# Designing a minibinder for an ArsR family regulator

The target is an ArsR family transcriptional regulator from Verrucomicrobiota.

Target sequence: MTTAKIDLFTDKQVELSRFARSLSHPARIAIVGLLQESEKMSCSEIVEALPLAQATVSQHLKALRESGLVSGESCGTQVCYSLVPDQIRDFCSEFRKMLGQ

Starting binder: SLSAEELLAALYYILMRKYRKSPEERKERREFLKEMLGIPPDDDEGQEEAAERFKKIYEEILKRVN

In silico complex, binder last:
Amino acid sequence: MTTAKIDLFTDKQVELSRFARSLSHPARIAIVGLLQESEKMSCSEIVEALPLAQATVSQHLKALRESGLVSGESCGTQVCYSLVPDQIRDFCSEFRKMLGQ
Amino acid sequence: SLSAEELLAALYYILMRKYRKSPEERKERREFLKEMLGIPPDDDEGQEEAAERFKKIYEEILKRVN
């Protein structure tokens, strides 16, 4: 990749595509919604709130974490997850700009 | 996977309904929806209809979790 300004797609368009792809799953939308309501949740707490197996929740959390939408940090013996709301707001802002142009 | 409309509806609904924000930030989000969908700035009824449609889409997405 050369500089993003010369390519067919800007860095923001690439980031938009990555976020859209990472969120294009009903389970991931549900997880994001839970984290919006609560400041932090462990994987086991999320599993208790959703009709999904723990392994499935863990896979979705990994994908959300890799995309930058969810962060995880130690809380006792577990990892607690929280939403990164600025990333979601940036995605919506970039989507609006694309529609306005 | 989700369609573009479903993804947009889910993100809008999460930001508007599930995120604790000041009245000023909520107004900004309502104006964002109007701009995004081409709803005139003074058409609050049109905005309310779009927001309700997005809420319904979001709820249907949640039924597909399993």
């Amino acid at each position: 990749m050369t500089t993003a300004k010369i390519d067919l797609f800007t860095d923001k368009q690439v980031e938009l595509s990555r976020f859209a792809r990472s969120l294009s799953h009903p389970a991931r939308i549900a997880i994001v919604g839970l984290l919006q309501e609560s400041e932090k949740m462990s994987c086991s707490e999320i599993v208790e709130a959703l009709p999904l197996a723990q392994a499935t929740v863990s896979q979705h959390l990994k994908a959300l974490r890799e995309s930058g939408l969810v962060s995880g940090e130690s809380c006792g013996t577990q990892v607690c997850y929280s939403l990164v709301p600025d990333q979601i707001r940036d995605f919506c802002s970039e989507f609006r700009k694309m529609l306005g142009q | 996977s989700l369609s573009a409309e479903e993804l947009l509806a889910a993100l809008y609904y999460i930001l508007m309904r599930k995120y604790r924000k000041s009245p000023e930030e909520r107004k900004e989000r309502r104006e964002f929806l109007k701009e995004m969908l081409g709803i005139p700035p003074d058409d609050d009824e049109g905005q309310e209809e779009a927001a309700e449609r997005f809420k319904k889409i979001y709820e249907e997405i949640l039924k597909r979790v399993n």

All structures here are computed rather than measured, as is every verdict on whether a substitution strengthens, weakens or preserves binding.

## 1. L2→Q

Binder L2, in the opening loop, lies against target S24, H25, P26 and I29 and makes a backbone hydrogen bond to S24. Glutamine brings a predicted loss, so the starting design remains the current lead. The variant cannot be placed reliably on the target, perhaps because a polar amide suits the proline and isoleucine poorly.

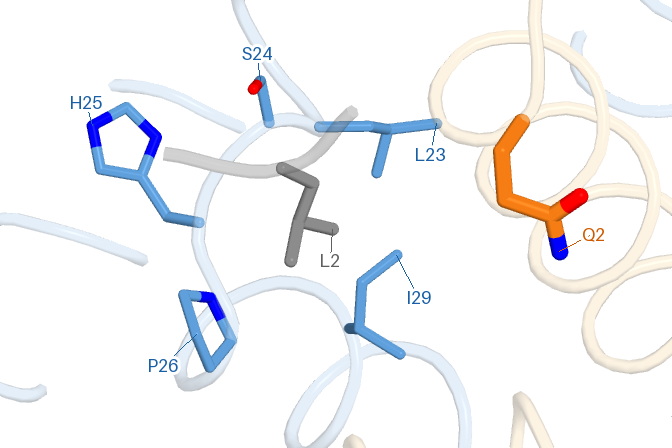
L2→Q laid onto the earlier pose, with the old side chain gray, the new one orange, and target S24, H25, P26 and I29 blue. Dashes in these pictures mark polar contacts in a single prediction; the description keeps to bonds found in a majority of the models.

## 2. I14→L

In binder helix 1, I14 touches target V32, G33 and Q36. Leucine gives a large predicted gain and is carried forward.

L14 rests against target Q36 and makes a backbone hydrogen bond to it. Binder L11, Y12 and L15 gain contacts with target I88, C92 and R89, respectively, while binder L2 loses its hydrogen bond. Leucine branches farther from the backbone than isoleucine and favors helices, which may help helix 1 settle against the target.

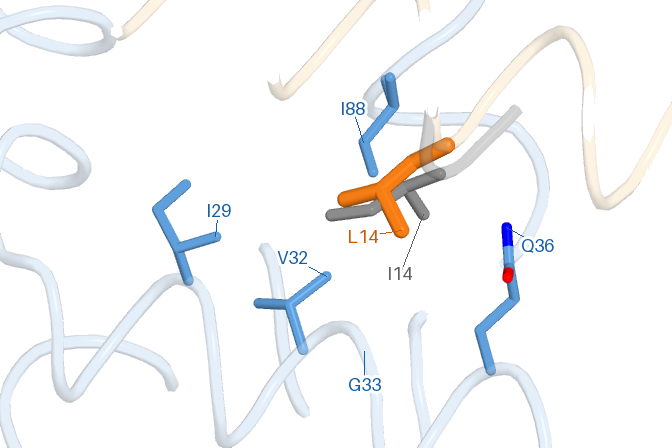
I14→L beside target V32, G33 and Q36.

## 3. L14→Q + R17→N

Both helix 1 residues contact target Q36. Binder R17 hydrogen-bonds to it and to the backbone of target G33, and forms a salt bridge with target E37. The result is a large predicted loss, with no dependable binding geometry. Asparagine lacks arginine's reach and charge, and glutamine is more polar than leucine, so either could be responsible.

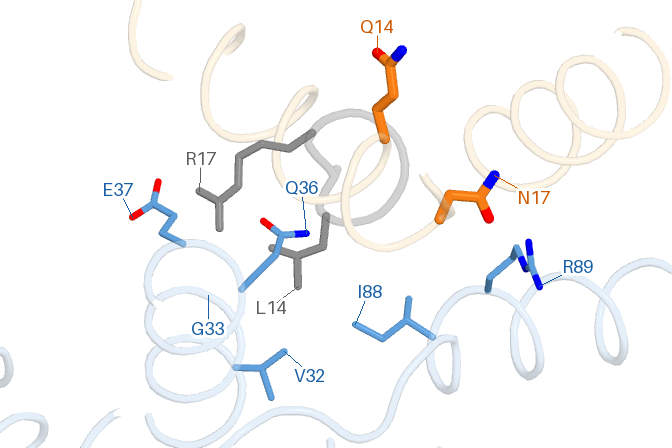
L14→Q + R17→N laid onto the earlier pose, near target G33, Q36 and E37.

## 4. L7→K + Y12→F

On helix 1, binder L7 meets target A20 and L23, while binder Y12 meets target C92. A large loss is predicted, and the variant's placement is uncertain. Putting a charge on a nonpolar patch is a plausible cause, though removal of the tyrosine hydroxyl may contribute.

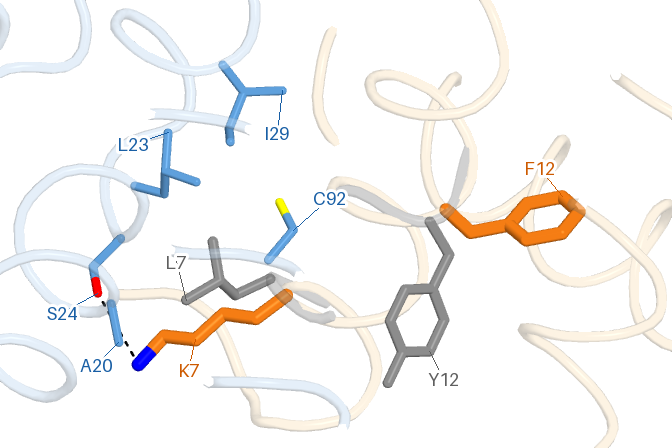
L7→K + Y12→F with target A20, L23 and C92.

## 5. M36→E + N66→Q

Binder M36, in helix 2, has no consistent target partner, and the terminal N66 only grazes target P51 and L52. Together the substitutions yield a predicted gain, and both enter the current lead.

Binder E36 forms a salt bridge and a backbone hydrogen bond with target R96, while Q66 stays peripheral. Binder A4, L7 and L8 pick up target F95, F91 and C92, respectively, although contacts from binder L2 to target H25 and binder A10 to target I29 disappear. The new charge pair is a likely contributor, but this round cannot separate the substitutions.

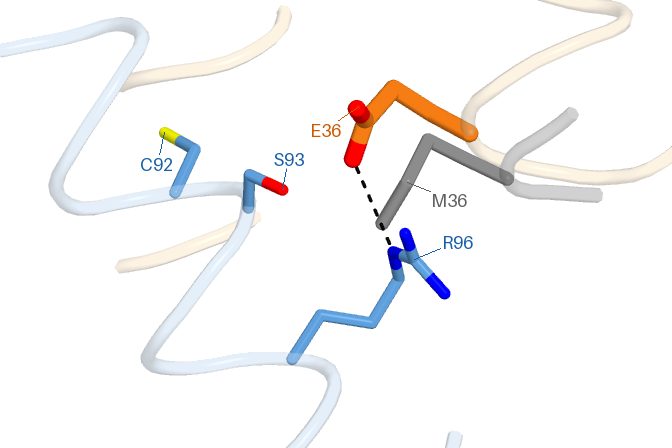
M36→E near target C92, S93 and R96, with the old binder laid onto the new pose.

## 6. R29→A

Binder R29, in helix 2, makes no lasting target contact in the current lead. A predicted gain follows, and alanine is kept.

A29 has no steady partner either, and binder R20 loses a salt bridge to target E37, so the contacts do not explain the gain. In the starting model R29 lay near target R89, making reduced repulsion between positive charges one possibility.

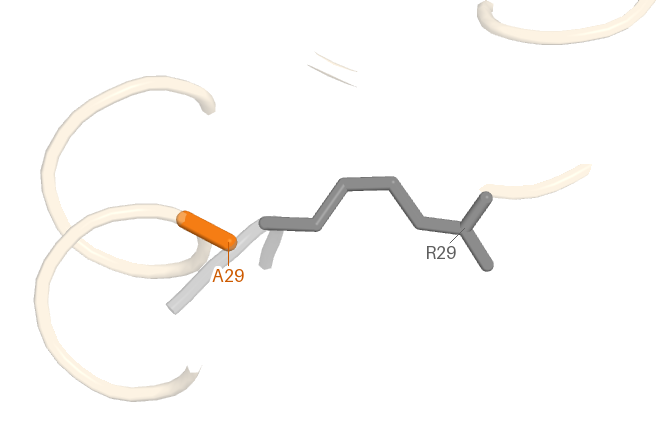
R29→A, with no target residue close enough to draw.

## 7. R17→A + R64→K

Binder R17 bonds with target G33, Q36 and E37, while binder R64, in helix 3, leans on target P26. This pair produces a large predicted loss.

K64 preserves the proline contact, but A17 merely brushes target Q36, and binder L14 loses a contact it had regained with target V32. Losing the polar network of R17 is the likelier cause. That fits round 3, though neither round changes R17 alone.

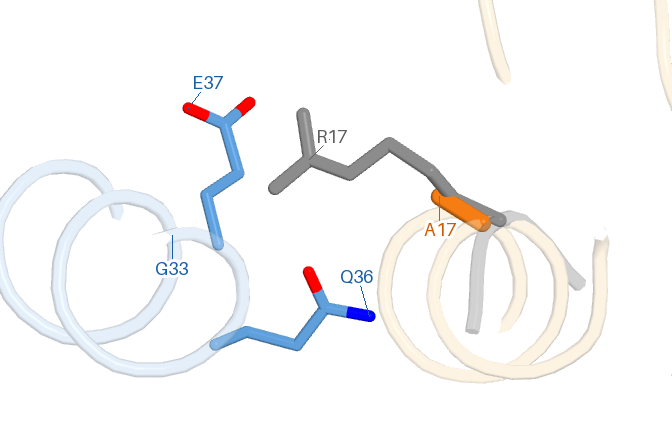
R17→A opposite target G33, Q36 and E37.

## 8. V65→W

Binder V65, in helix 3, nestles among target P26, A27, P51 and L52. With tryptophan the predicted loss is large, and no trustworthy pose emerges. A site that accommodates valine probably lacks room for an indole ring.

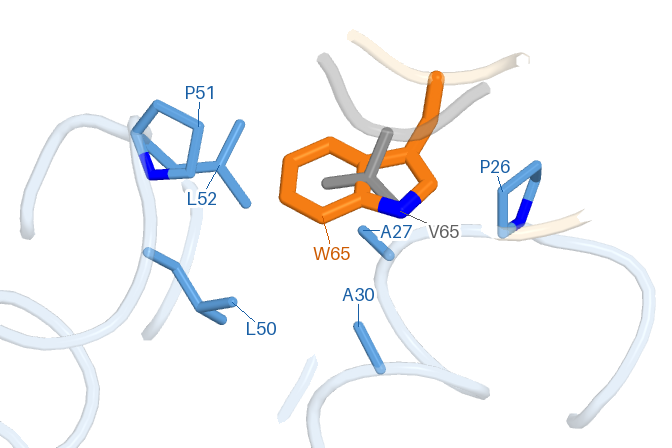
V65→W among target P26, A27, P51 and L52.

## 9. Q66→I

The binder's terminal Q66 makes only glancing contact with target P51. Isoleucine causes a large predicted loss. It touches P51 just as lightly, so the contacts offer no explanation, although a chain end may simply favor a polar residue.

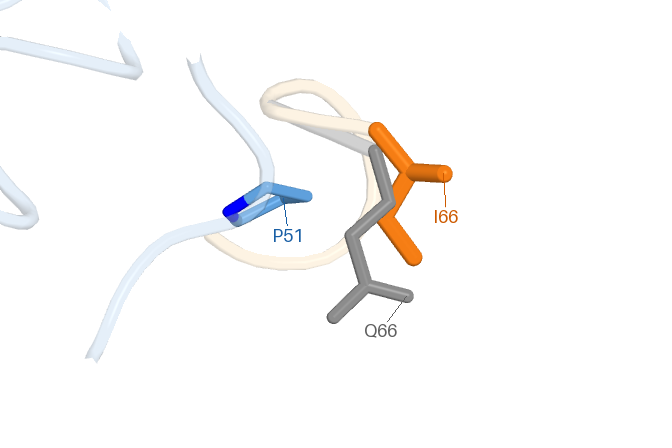
Q66→I near target P51.

## 10. A4→I + Y58→N

Binder A4, in helix 1, touches target F95, and binder Y58, in helix 3, covers target I29. The prediction is a large loss, and the binder's position becomes unclear. Isoleucine might crowd a tight spot, asparagine might leave I29 uncovered, or both.

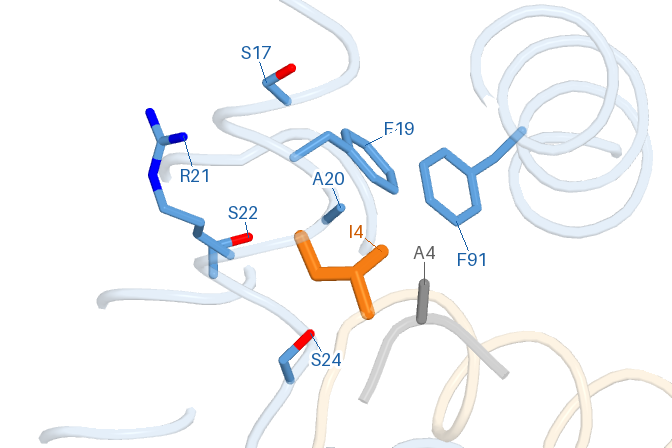
A4→I laid onto the earlier pose, near target F19, A20 and F91.

## 11. L8→I + K21→L

Along helix 1, binder L8 contacts target C92, F95 and R96, and binder K21 forms a salt bridge with target E37. The substitutions lead to a large predicted loss without a reliable pose. Leucine cannot sustain the salt bridge, and isoleucine's branching may fit poorly at position 8, but their effects cannot be separated.

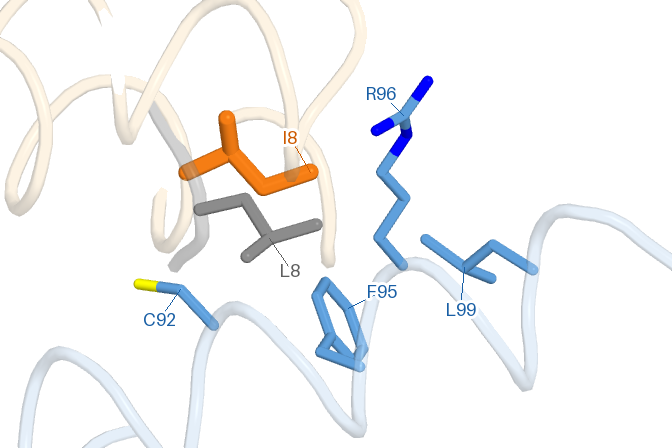
L8→I beside target C92, F95, R96 and L99.

## 12. E36→Q

Binder E36 holds target R96 through a salt bridge and a backbone hydrogen bond. Swapping acid for amide gives a large predicted loss.

The glutamine still touches R96 but makes neither bond, and binder L8 loses target C92. Because the side chains are nearly the same size, the comparison points to negative charge as the useful feature.

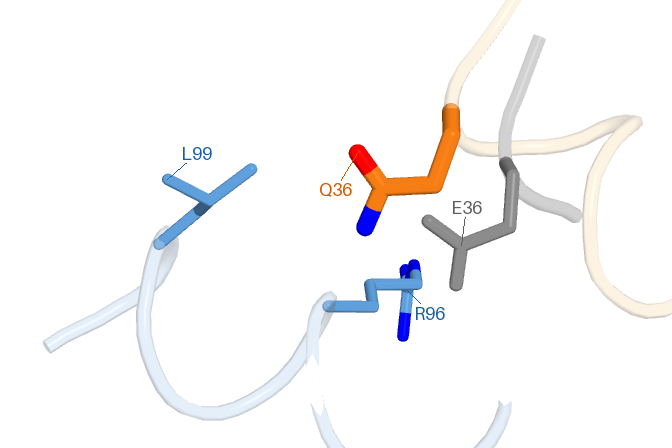
E36→Q near target R96 and L99, with the old binder laid onto the new pose.

## 13. I61→W

In helix 3, binder I61 sits against target P26 and I29. A large predicted loss results, and the complex cannot be modelled with confidence. As at position 65, the bulky ring may keep the helix from lying close to the target.

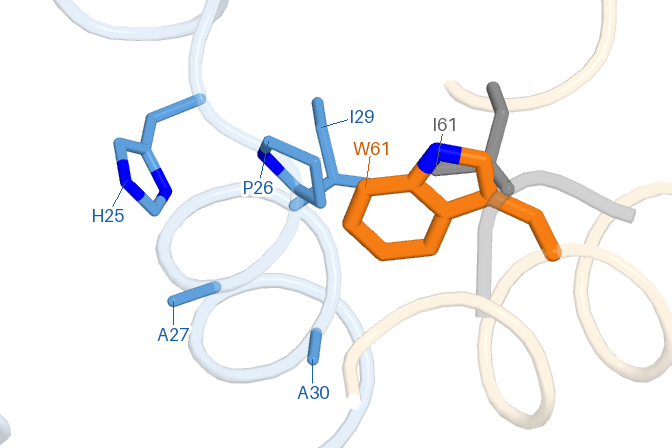
I61→W beside target P26, I29 and A30.

## 14. L8→W

Binder L8 lies against target C92, F95 and R96. Tryptophan here incurs a large predicted loss.

W8 keeps target C92 and F95 and trades R96 for F91. Binder A4, L7 and L14 lose target F95, F91 and G33, respectively, while binder A10 gains target I29 and L14 regains target Q36. The ring seems to shift helix 1 into a less favorable fit despite those new contacts.

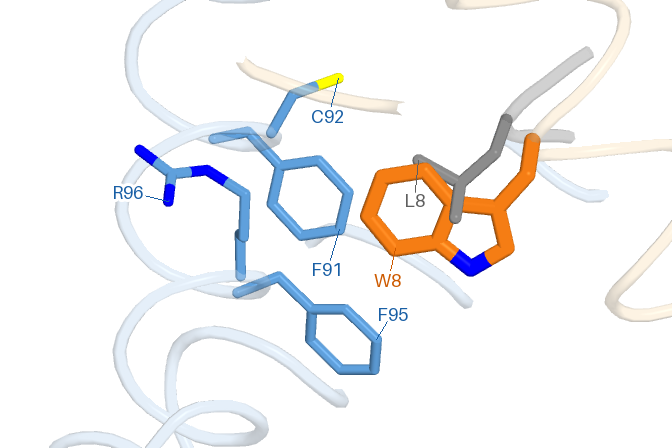
L8→W with target F91, C92, F95 and R96.

## 15. L37→Y

Binder L37, in helix 2, only skims target R96. The variant shows a large predicted loss. Y37 finds no steady partner, while binder L14 gains a backbone hydrogen bond to target Q36. These contacts leave the loss unexplained, though tyrosine might disturb the binder's own packing.

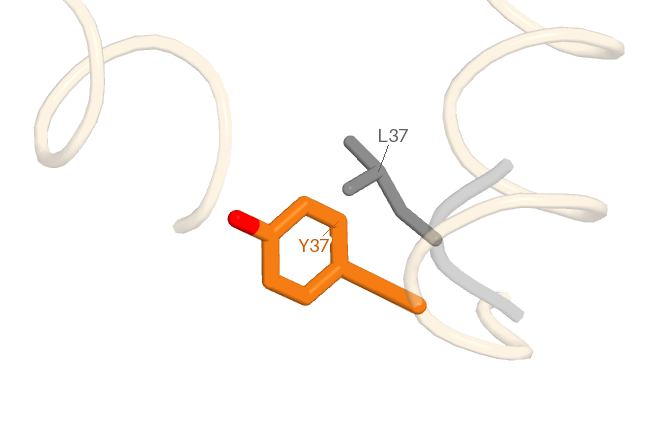
L37→Y with the old binder laid onto the new pose and no target residue near enough to draw.

## 16. E36→F

In the current lead, binder E36 pairs with target R96. Phenylalanine brings a large predicted loss.

F36 makes no persistent target contact. Binder E35 now touches target R96 and binder L14 engages target Q36, but binder A4, L8 and L14 lose target F95, C92 and V32, respectively. Like methionine and glutamine, phenylalanine lacks the charge this position appears to need.

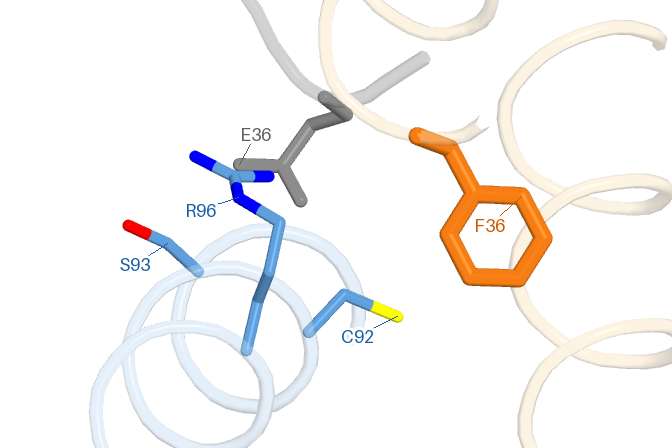
E36→F near target C92, S93 and R96.

## What the predictions favor

The best design overall comes from round 6 and carries I14→L + R29→A + M36→E + N66→Q. It shows a large predicted gain over the start, with a confidently modelled interface.

Final binder: SLSAEELLAALYYLLMRKYRKSPEERKEAREFLKEELGIPPDDDEGQEEAAERFKKIYEEILKRVQ

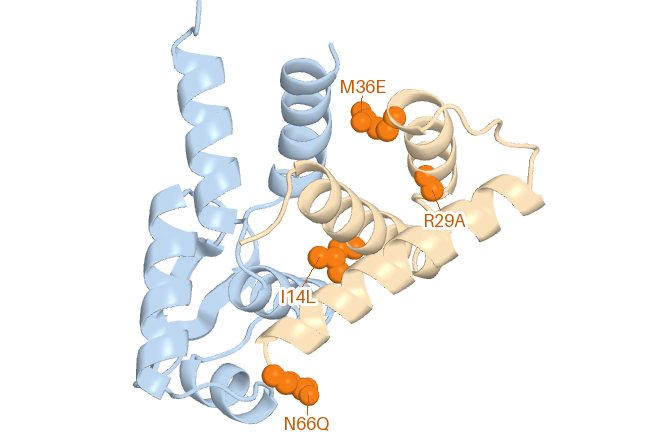
The final complex, with the target pale blue, the binder pale orange, and side chains that differ from the start as orange spheres.

The predictions favor a closely fitted nonpolar surface. Binder L7, L8, L11 and L15 cover the region around target L23, I88, F91, C92 and F95. At binder position 14, beside target V32 and G33, leucine is preferred to isoleucine. Binder L2, Y58, I61 and V65 cover the patch around target P26 and I29.

Around this surface, the models favor complementary charges. The clearest case is glutamate at binder position 36, facing target R96. Binder R17 and K21 pair with target E37, although each was changed only alongside another residue. Binder E28 pairs with target R89 but was never varied.

The predictions argue against tryptophan at binder positions 8, 61 and 65, a neutral residue at 36, and glutamine at 2. Paired substitutions also cast doubt on polar residues at 7 and 14. Even binder positions with little target contact matter: the models prefer alanine to arginine at 29, leucine to tyrosine at 37, and glutamine to isoleucine at 66.